Changes to a minibinder against McrB

The target was the 5-methylcytosine-specific restriction enzyme subunit McrB from Enterobacteriaceae.

Target sequence: MSKTESYCLEDALNDLFIPETTIETILKRLTIKKNIILQGPPGVGKTFVARRLAYLLTGEKAPQRVNMVQFHQSYSYEDFIQGYRPNGVGFRRKDGIFYNFCQQAKEQPEKKYIFIIDEINRANLSKVFGEVMMLMEHDKRGENWSVPLTYSENDEERFYVPENVYIIGLMNTADRSLAVVDYAYADDFLS

Starting minibinder: MKKVKLSDVSSSIRKFYRSFFQSSDLDVEVEVESDDDGSFIYDNPKANFVVIDLALILKRYKQ

Predicted structure:
């Protein structure tokens, strides 16, 4: 039945080359606040770290409960939450990738679902999330905070971010530039 | 865990907070986790995200 391999702290220590206390501190903040940003230069391994933190948080290598998208400056609320799309005869409402991810998480509330957003600073976050921006706050999760969305058909069609959804954003450091090599920044490049 | 003003953190962290949260309030205090080499976790109570400086963390480990 289960096709997933367990993933514990020892596995993370072997994979990440990050001190144990540092991993534990990051995991604690992610567990409590539910939303983190990993920032650093390109090529430092942000995606790899994010996936391993996700597996550690859920306790297993469960790729079906870890989703990843990449933001860009044209990324929209309609891509992310909801929008209307042509269907040959007219328009129909289509649920976005984060909306569907939240619906999946509601079906298994005892399991943790992790949504990774690569290049999270490439889009205007408040425009992409819209009214969900407030709902993702760690203390505004769950049905008691549910609201109708922009494209809801009535006031009873409501949305909330489940308690078991965690968000990891990835951001490249916009230092002086990638053309300006910093010894601290370029250590991976020169080693 | 320490508290420092947002005005005293690195410019990349300030730029992130300004652009993502559309906040110009630099007097807000953020909670930081630090070691001998500097601060690597920033928790702003007015923000939806905790910020983690992965470059600082990974650079030290490779040394």
């Amino acid at each position: 039945m289960s096709k997933t391999e367990s993933y514990c702290l020892e596995d993370a220590l072997n994979d990440l080359f990050i001190p144990e206390t540092t991993i534990e501190t990051i995991l604690k903040r992610l567990t409590i606040k539910k939303n983190i940003i990993l920032q650093g230069p390109p090529g430092v391994g942000k995606t790899f770290v994010a996936r391993r933190l996700a597996y550690l948080l859920t306790g297993e290598k469960a790729p079906q409960r870890v989703n990843m998208v990449q933001f860009h400056q044209s990324y929209s609320y309609e891509d992310f939450i909801q929008g209307y799309r042509p269907n040959g005869v007219g328009f129909r409402r289509k649920d976005g990738i984060f909306y569907n991810f939240c619906q999946q998480a509601k079906e298994q509330p005892e399991k943790k679902y992790i949504f990774i957003i690569d290049e999270i600073n490439r889009a205007n976050l408040s425009k992409v999330f819209g009214e969900v921006m407030m709902l993702m706050e760690h203390d505004k999760r769950g049905e008691n905070w549910s609201v109708p969305l922009t494209y809801s058909e009535n006031d009873e069609e409501r949305f909330y971010v489940p308690e078991n959804v965690y968000i990891i954003g990835l951001m490249n450091t916009a230092d002086r530039s990638l053309a300006v090599v910093d010894y601290a920044y370029a250590d991976d490049f020169l080693s | 865990m320490k508290k420092v003003k947002l005005s005293d953190v690195s410019s990349s962290i300030r730029k992130f907070y300004r652009s993502f949260f559309q906040s110009s309030d630099l007097d807000v205090e953020v909670e930081v986790e630090s070691d001998d080499d500097g601060s690597f976790i920033y928790d702003n109570p007015k923000a939806n995200f905790v910020v983690i400086d992965l470059a600082l963390i990974l650079k030290r480990y490779k040394q």

All structures and binding outcomes here were computed, not measured.

The first design changed asparagine 48 to glutamate, valine 50 to phenylalanine, leucine 54 to valine and tyrosine 61 to tryptophan. On the target, the old residues touched Met133, Lys33, Leu38 and Phe17 respectively, among others. In this binder, the changes did not appreciably alter predicted binding and were dropped. Both new rings reached more target residues, but Glu48 sat near the target's Glu137, where repulsion may have offset any gain.

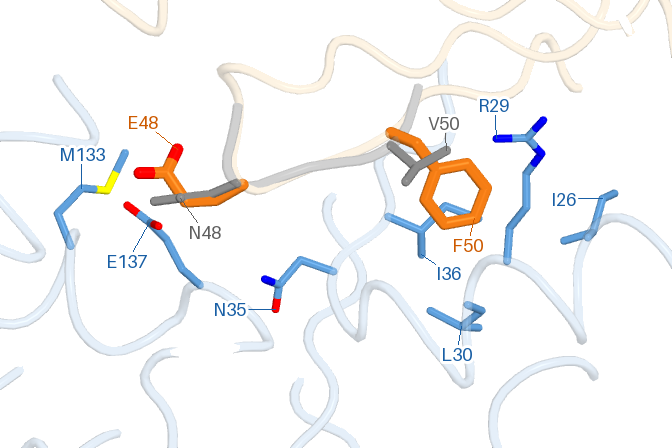
Valine 50 to phenylalanine and asparagine 48 to glutamate, with old side chains gray, new ones orange, and target residues including Arg29, Ile36 and Glu137 blue. Only one of the repeated predictions is pictured each time, with dashes for its possible hydrogen bonds; the text counts only contacts that most of the models share.

The next design changed phenylalanine 16 to tyrosine, glutamate 31 to glutamine, asparagine 44 to serine and phenylalanine 49 to leucine. Phe16 had rested on the target's Ile37 and Met171, Glu31 had paired with its Arg29, and Phe49 had nestled among its Ile36, Ile120, Met136 and Ile167. Asn44 had no steady partner. The variant was predicted to bind far more weakly than the parent sequence and was discarded. It could not be placed reliably on the target, so lost hydrophobic packing was only one possible cause.

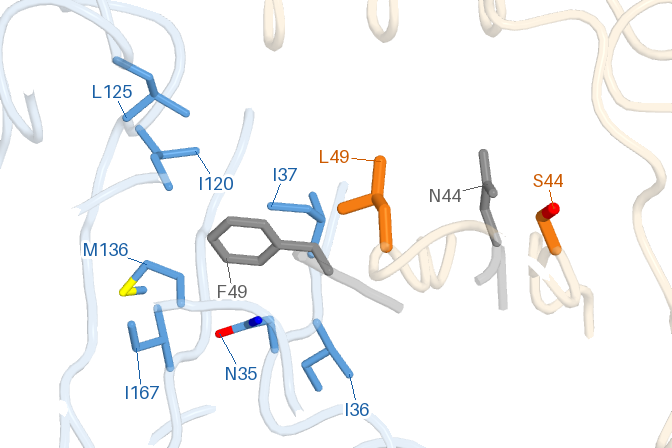
Phenylalanine 49 to leucine and asparagine 44 to serine, with target Ile36, Ile120, Met136 and Ile167.

Asparagine 48 to proline replaced a loop residue that hydrogen-bonded to the backbone of target Met133. Carrying this change, the modelled complex appeared more stable, and the design became the parent sequence. Pro48 lost that bond but kept its backbone bond to target Asn35 and its contact with target Met136. The binder shifted, gaining hydrogen bonds to the target's Gln39 and Lys33. Proline restricts the backbone and may have held the loop in a favorable shape.

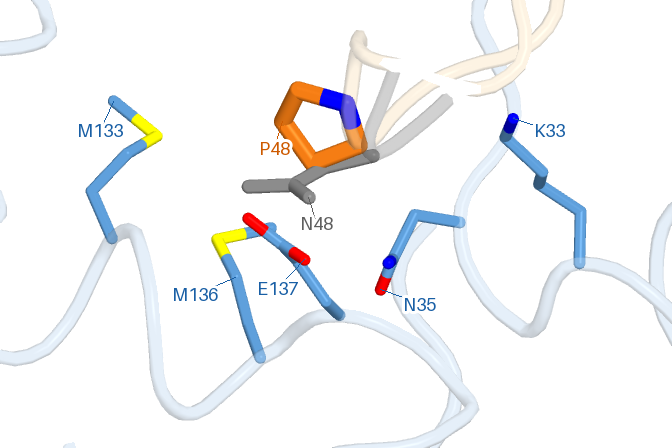
Asparagine 48 to proline, with target Asn35, Met133 and Met136.

Aspartate 8 to phenylalanine altered a loop position with no lasting target contact. The change left the predicted interaction essentially alone and was not kept. Phe8 reached the target's Tyr185, but that extra packing apparently added little.

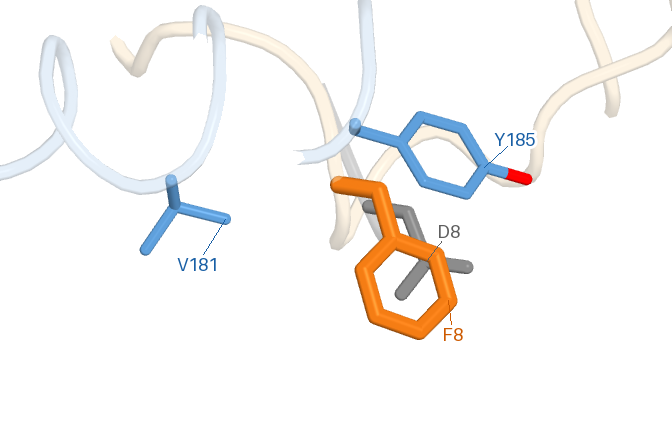
Aspartate 8 to phenylalanine, with target Val181 and Tyr185.

Another design changed glycine 38 to valine, valine 50 to histidine, isoleucine 52 to phenylalanine and leucine 56 to aspartate. Val50 and Ile52 lay in a binder strand that paired, backbone to backbone, with the target's Asn35, Ile37 and Gln39. The other two made no regular contact. In this binder, the changes sharply reduced predicted binding and were rejected. No dependable bound arrangement emerged. Bulkier side chains may have disrupted the strand pairing, though no single change could be blamed.

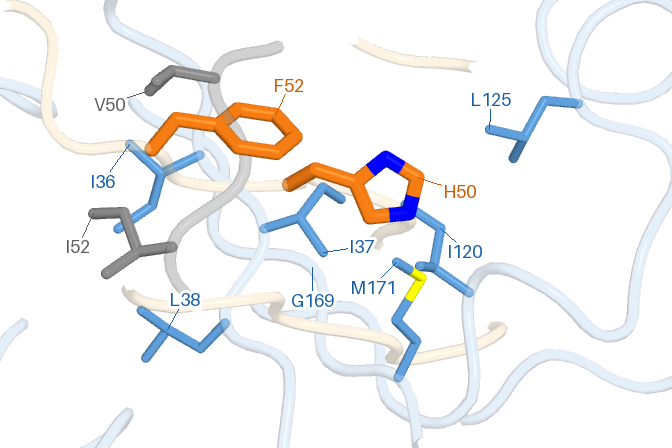
Isoleucine 52 to phenylalanine and valine 50 to histidine, laid onto the parent's pose, with target Ile36, Ile37 and Leu38.

Valine 32 to threonine, aspartate 43 to glutamate, phenylalanine 49 to tyrosine and leucine 56 to glycine came together. Asp43 had formed salt bridges with target Arg29 and Lys33, Phe49 had filled its hydrophobic pocket, and the others had no steady partners. The variant was expected to bind more weakly than the parent sequence and was set aside. The binder moved, Glu43 lost target Lys33, and Tyr49 lost target Ile36, Ile120 and Ile167. A hydroxyl plausibly suited that nonpolar pocket poorly, although glycine could also have loosened the binder's second helix.

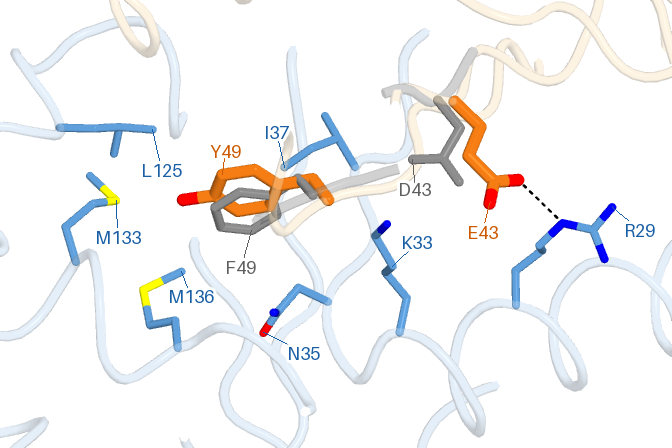
Phenylalanine 49 to tyrosine and aspartate 43 to glutamate, with target Arg29, Lys33, Ile37 and Met136.

Aspartate 53 to asparagine removed the charge from a strand residue hydrogen-bonded to target Gln39. With this change, the modelled complex appeared about as stable as before, and the parent sequence stayed. Asn53 kept the bond, suggesting that it did not need a charge.

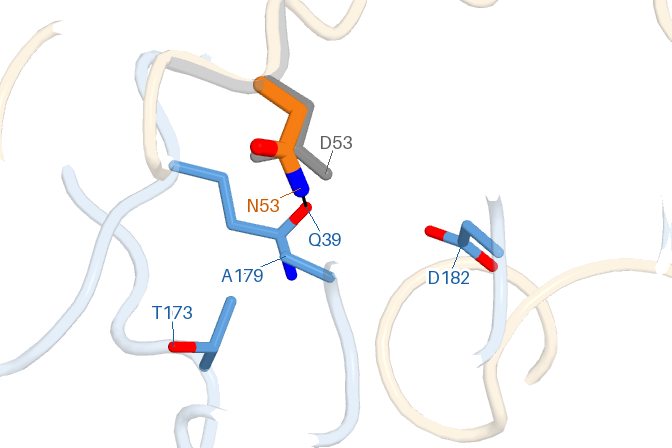
Aspartate 53 to asparagine, with target Gln39, Thr173 and Asp182.

Serine 10 to proline affected a loop residue just before the binder's first helix, with no regular target contact. The change strengthened the predicted interaction and was carried forward. Pro10 made no steady contact either, so direct packing did not explain the gain. Proline may have steadied the start of the helix, and the binder's Lys59 also no longer sat near the like-charged target Arg176.

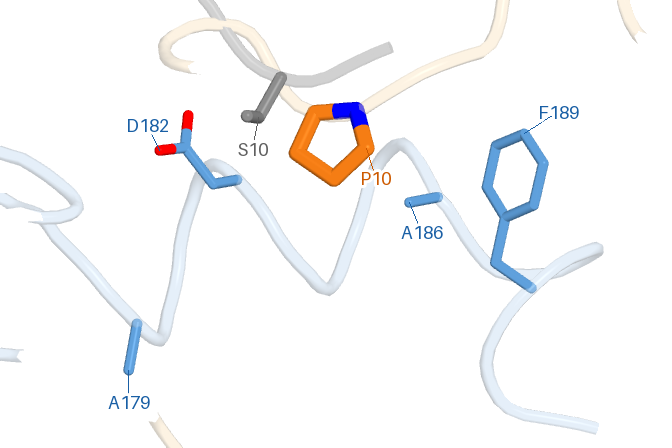
Serine 10 to proline, with target Asp182, Ala186 and Phe189.

Isoleucine 13 to leucine reshaped a first-helix residue that only grazed the target's Gln39 and Met171. In this binder, the change reduced predicted binding and was dropped. Leu13 grazed the same residues, but the neighboring binder residue Ser12 lost its hydrogen bond to target Gln39. Isoleucine's shape may have helped position the helix.

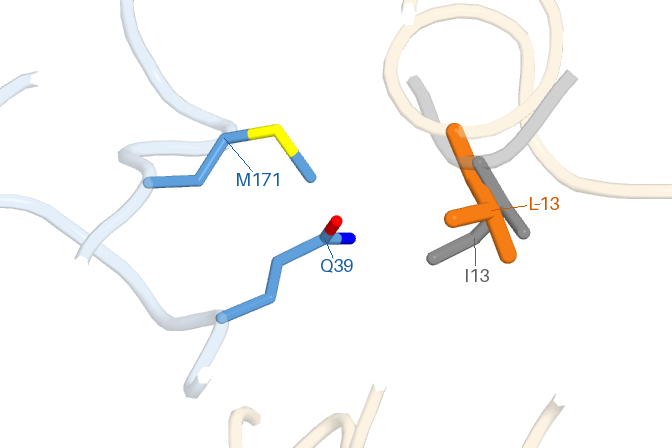
Isoleucine 13 to leucine, with target Gln39 and Met171.

Aspartate 8 to glutamate lengthened a loop residue that by now brushed target Phe189. The variant was predicted to bind on par with the parent sequence, which was retained. Glu8 lay more fully against that ring, but as with phenylalanine here, added contact seemed to matter little.

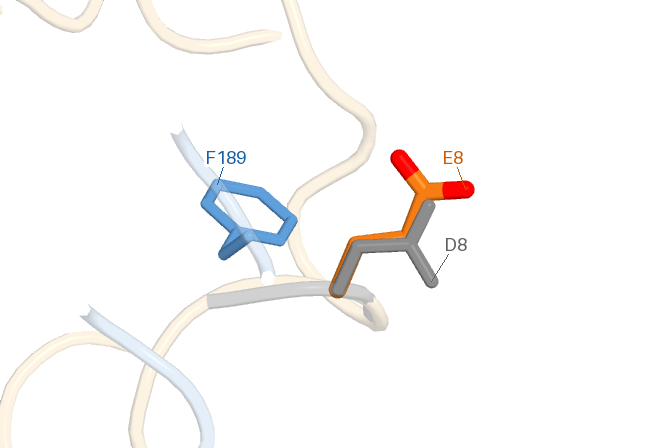
Aspartate 8 to glutamate, with target Phe189.

Proline 45 to glutamate replaced a loop residue in marginal contact with target Lys33. Carrying it, the modelled complex appeared about as stable as the parent's, and it was not adopted. The binder shifted, but Glu45 formed no salt bridge with the lysine, perhaps explaining why the charge brought no benefit.

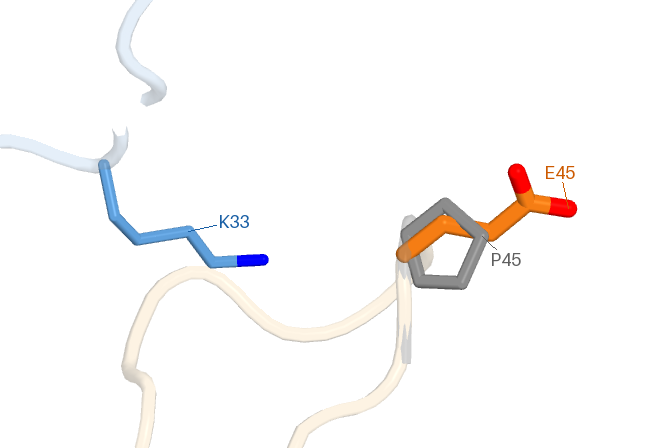
Proline 45 to glutamate, with target Lys33.

The following design changed methionine 1 to valine, serine 11 to arginine, phenylalanine 49 to isoleucine and leucine 58 to asparagine. Met1 had skimmed target Arg29, Ser11 had no steady partner, Phe49 had occupied its pocket, and Leu58 had covered target Ile18 and Val44. Together the changes weakened the predicted interaction and were discarded. In a shifted pose, Ile49 fell short of the target's Ile120, Met136 and Ile167, and the other new residues made no lasting contact. Lost hydrophobic packing at position 49, 58 or both was the likely cause.

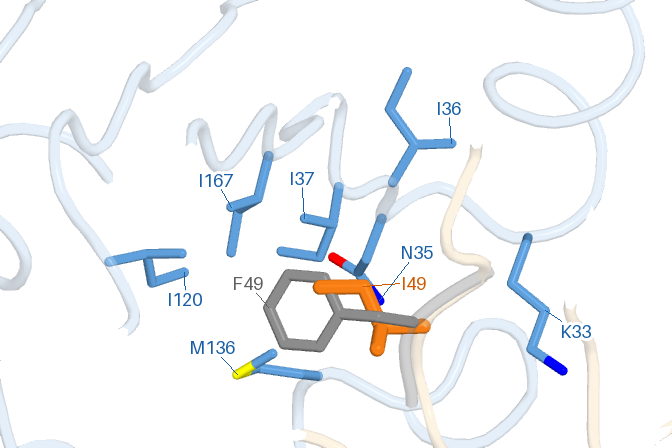
Phenylalanine 49 to isoleucine, with target Ile36, Ile120, Met136 and Ile167.

Aspartate 43 to glutamate was then tried alone, at the strand position that bridged target Arg29 and Lys33. In this binder, it did not noticeably alter predicted binding and was not kept. Glu43 held both salt bridges, so charge seemed to matter more than length. This suggested that the earlier loss in the Tyr49 design involved that design's other changes.

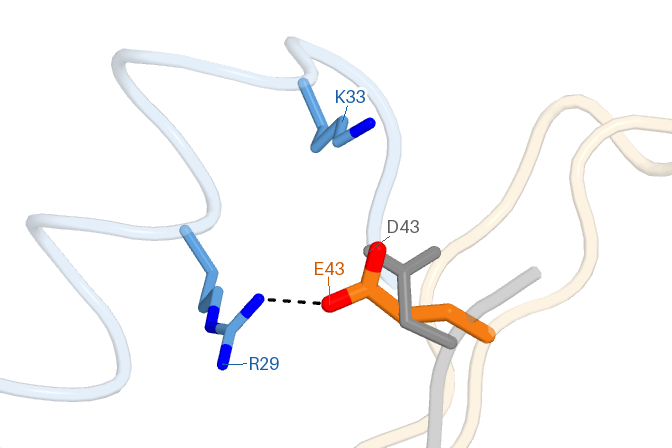
Aspartate 43 to glutamate, with target Arg29 and Lys33.

Phenylalanine 40 to isoleucine removed a ring that leaned from a binder strand onto target Leu190. The variant was expected to bind about as well as the parent sequence, which stayed in place. Ile40 had no steady target contact, implying that this packing was dispensable.

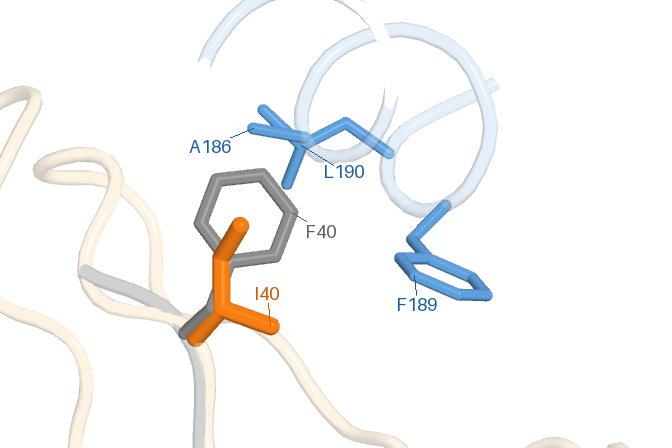
Phenylalanine 40 to isoleucine, with target Ala186, Phe189 and Leu190.

Valine 4 to isoleucine, phenylalanine 16 to isoleucine, isoleucine 41 to threonine and alanine 55 to glutamate made up the next design. Val4 had no regular contact, Phe16 lay on target Ile37, Leu125 and Met171, Ile41 met target Thr25, and Ala55 only brushed the region of target Pro41 and Thr173. Carrying these changes, the modelled complex appeared more stable, and the design became the parent sequence. In the second helix, Glu55 hydrogen-bonded to target Thr173 and Tyr183. Ile16 kept the ring's partners and added target Asn121, Thr41 met target Arg29, and Ile4 stayed off the interface. The new hydrogen bonds were a plausible reason, but none of the changes was tested alone.

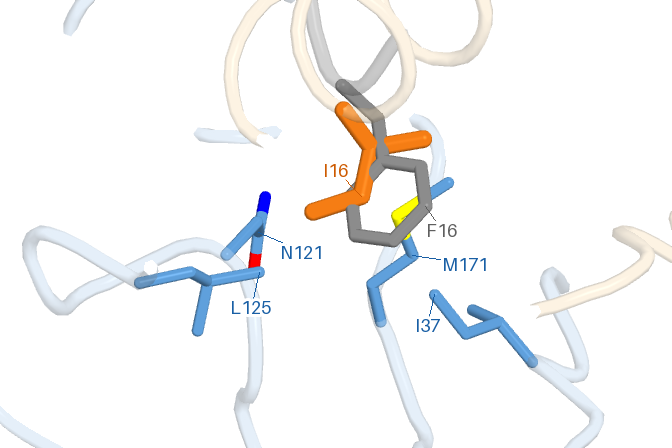
Phenylalanine 16 to isoleucine, with target Ile37, Asn121, Leu125 and Met171.

Lysine 59 to arginine altered a second-helix residue resting on target Pro41. The change left the predicted interaction much as it was and was not taken forward. Arg59 lay against target Tyr183 instead, apparently an even trade.

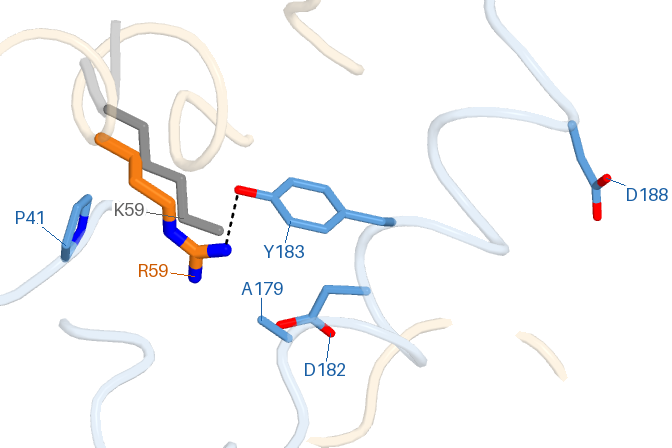
Lysine 59 to arginine, with target Pro41, Asp182 and Tyr183.

Lysine 46 to histidine replaced a binder loop residue that scarcely reached target Glu137. In this binder, the change made no real difference to predicted binding and was dropped. His46 had no steady contact, and the lysine had probably contributed little.

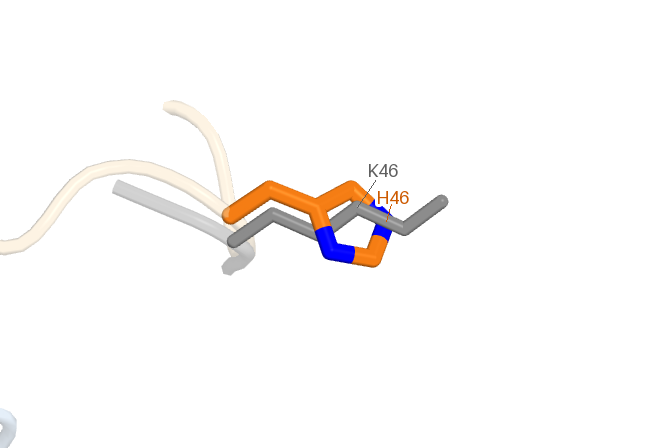
Lysine 46 to histidine, with no target residue near enough to draw.

The best design overall carried valine 4 to isoleucine, serine 10 to proline, phenylalanine 16 to isoleucine, isoleucine 41 to threonine, asparagine 48 to proline and alanine 55 to glutamate. It was predicted to bind far better than the starting minibinder, and its interface was modelled with confidence.

Final sequence: MKKIKLSDVPSSIRKIYRSFFQSSDLDVEVEVESDDDGSFTYDNPKAPFVVIDLELILKRYKQ

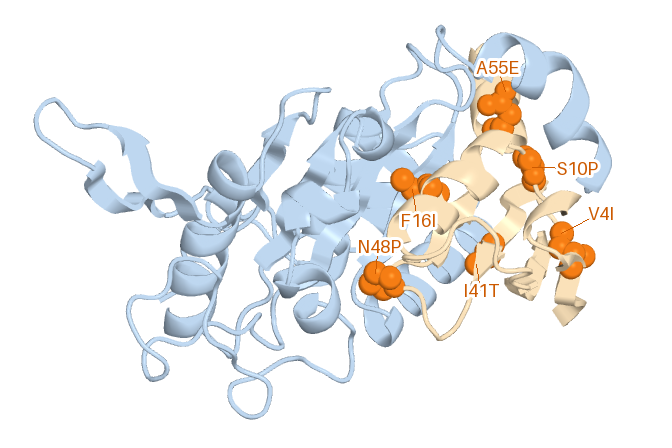
The whole final complex, with the target pale blue, the binder pale orange and side chains that differ from the start as orange spheres.

The predictions favored a binder whose residues 50 to 54 paired with the backbone of the target's strand from Asn35 to Gln39, with aliphatic side chains at 50, 52 and 54. Beside it, they favored phenylalanine at binder position 49, reaching the target's Ile120, Met136 and Ile167. Every design with leucine, tyrosine or isoleucine there fared worse, though each carried other changes. Hydrophobic residues at binder positions 16 and 20 covered target Ile37 and Leu125, Leu58 covered target Ile18 and Val44, and either acidic residue at 43 paired with target Arg29 and Lys33.

The predictions also favored proline at binder loop positions 10 and 48, each of which helped as a single change, and possibly glutamate at 55, within reach of target Thr173 and Tyr183. They argued against leucine at binder position 13 and, less certainly because the changes came in groups, against a polar residue at 58 or histidine at 50 combined with phenylalanine at 52. The changes tried at binder positions 8, 40, 45, 46, 53 and 59 were tolerated but offered no predicted gain, even where they added contacts.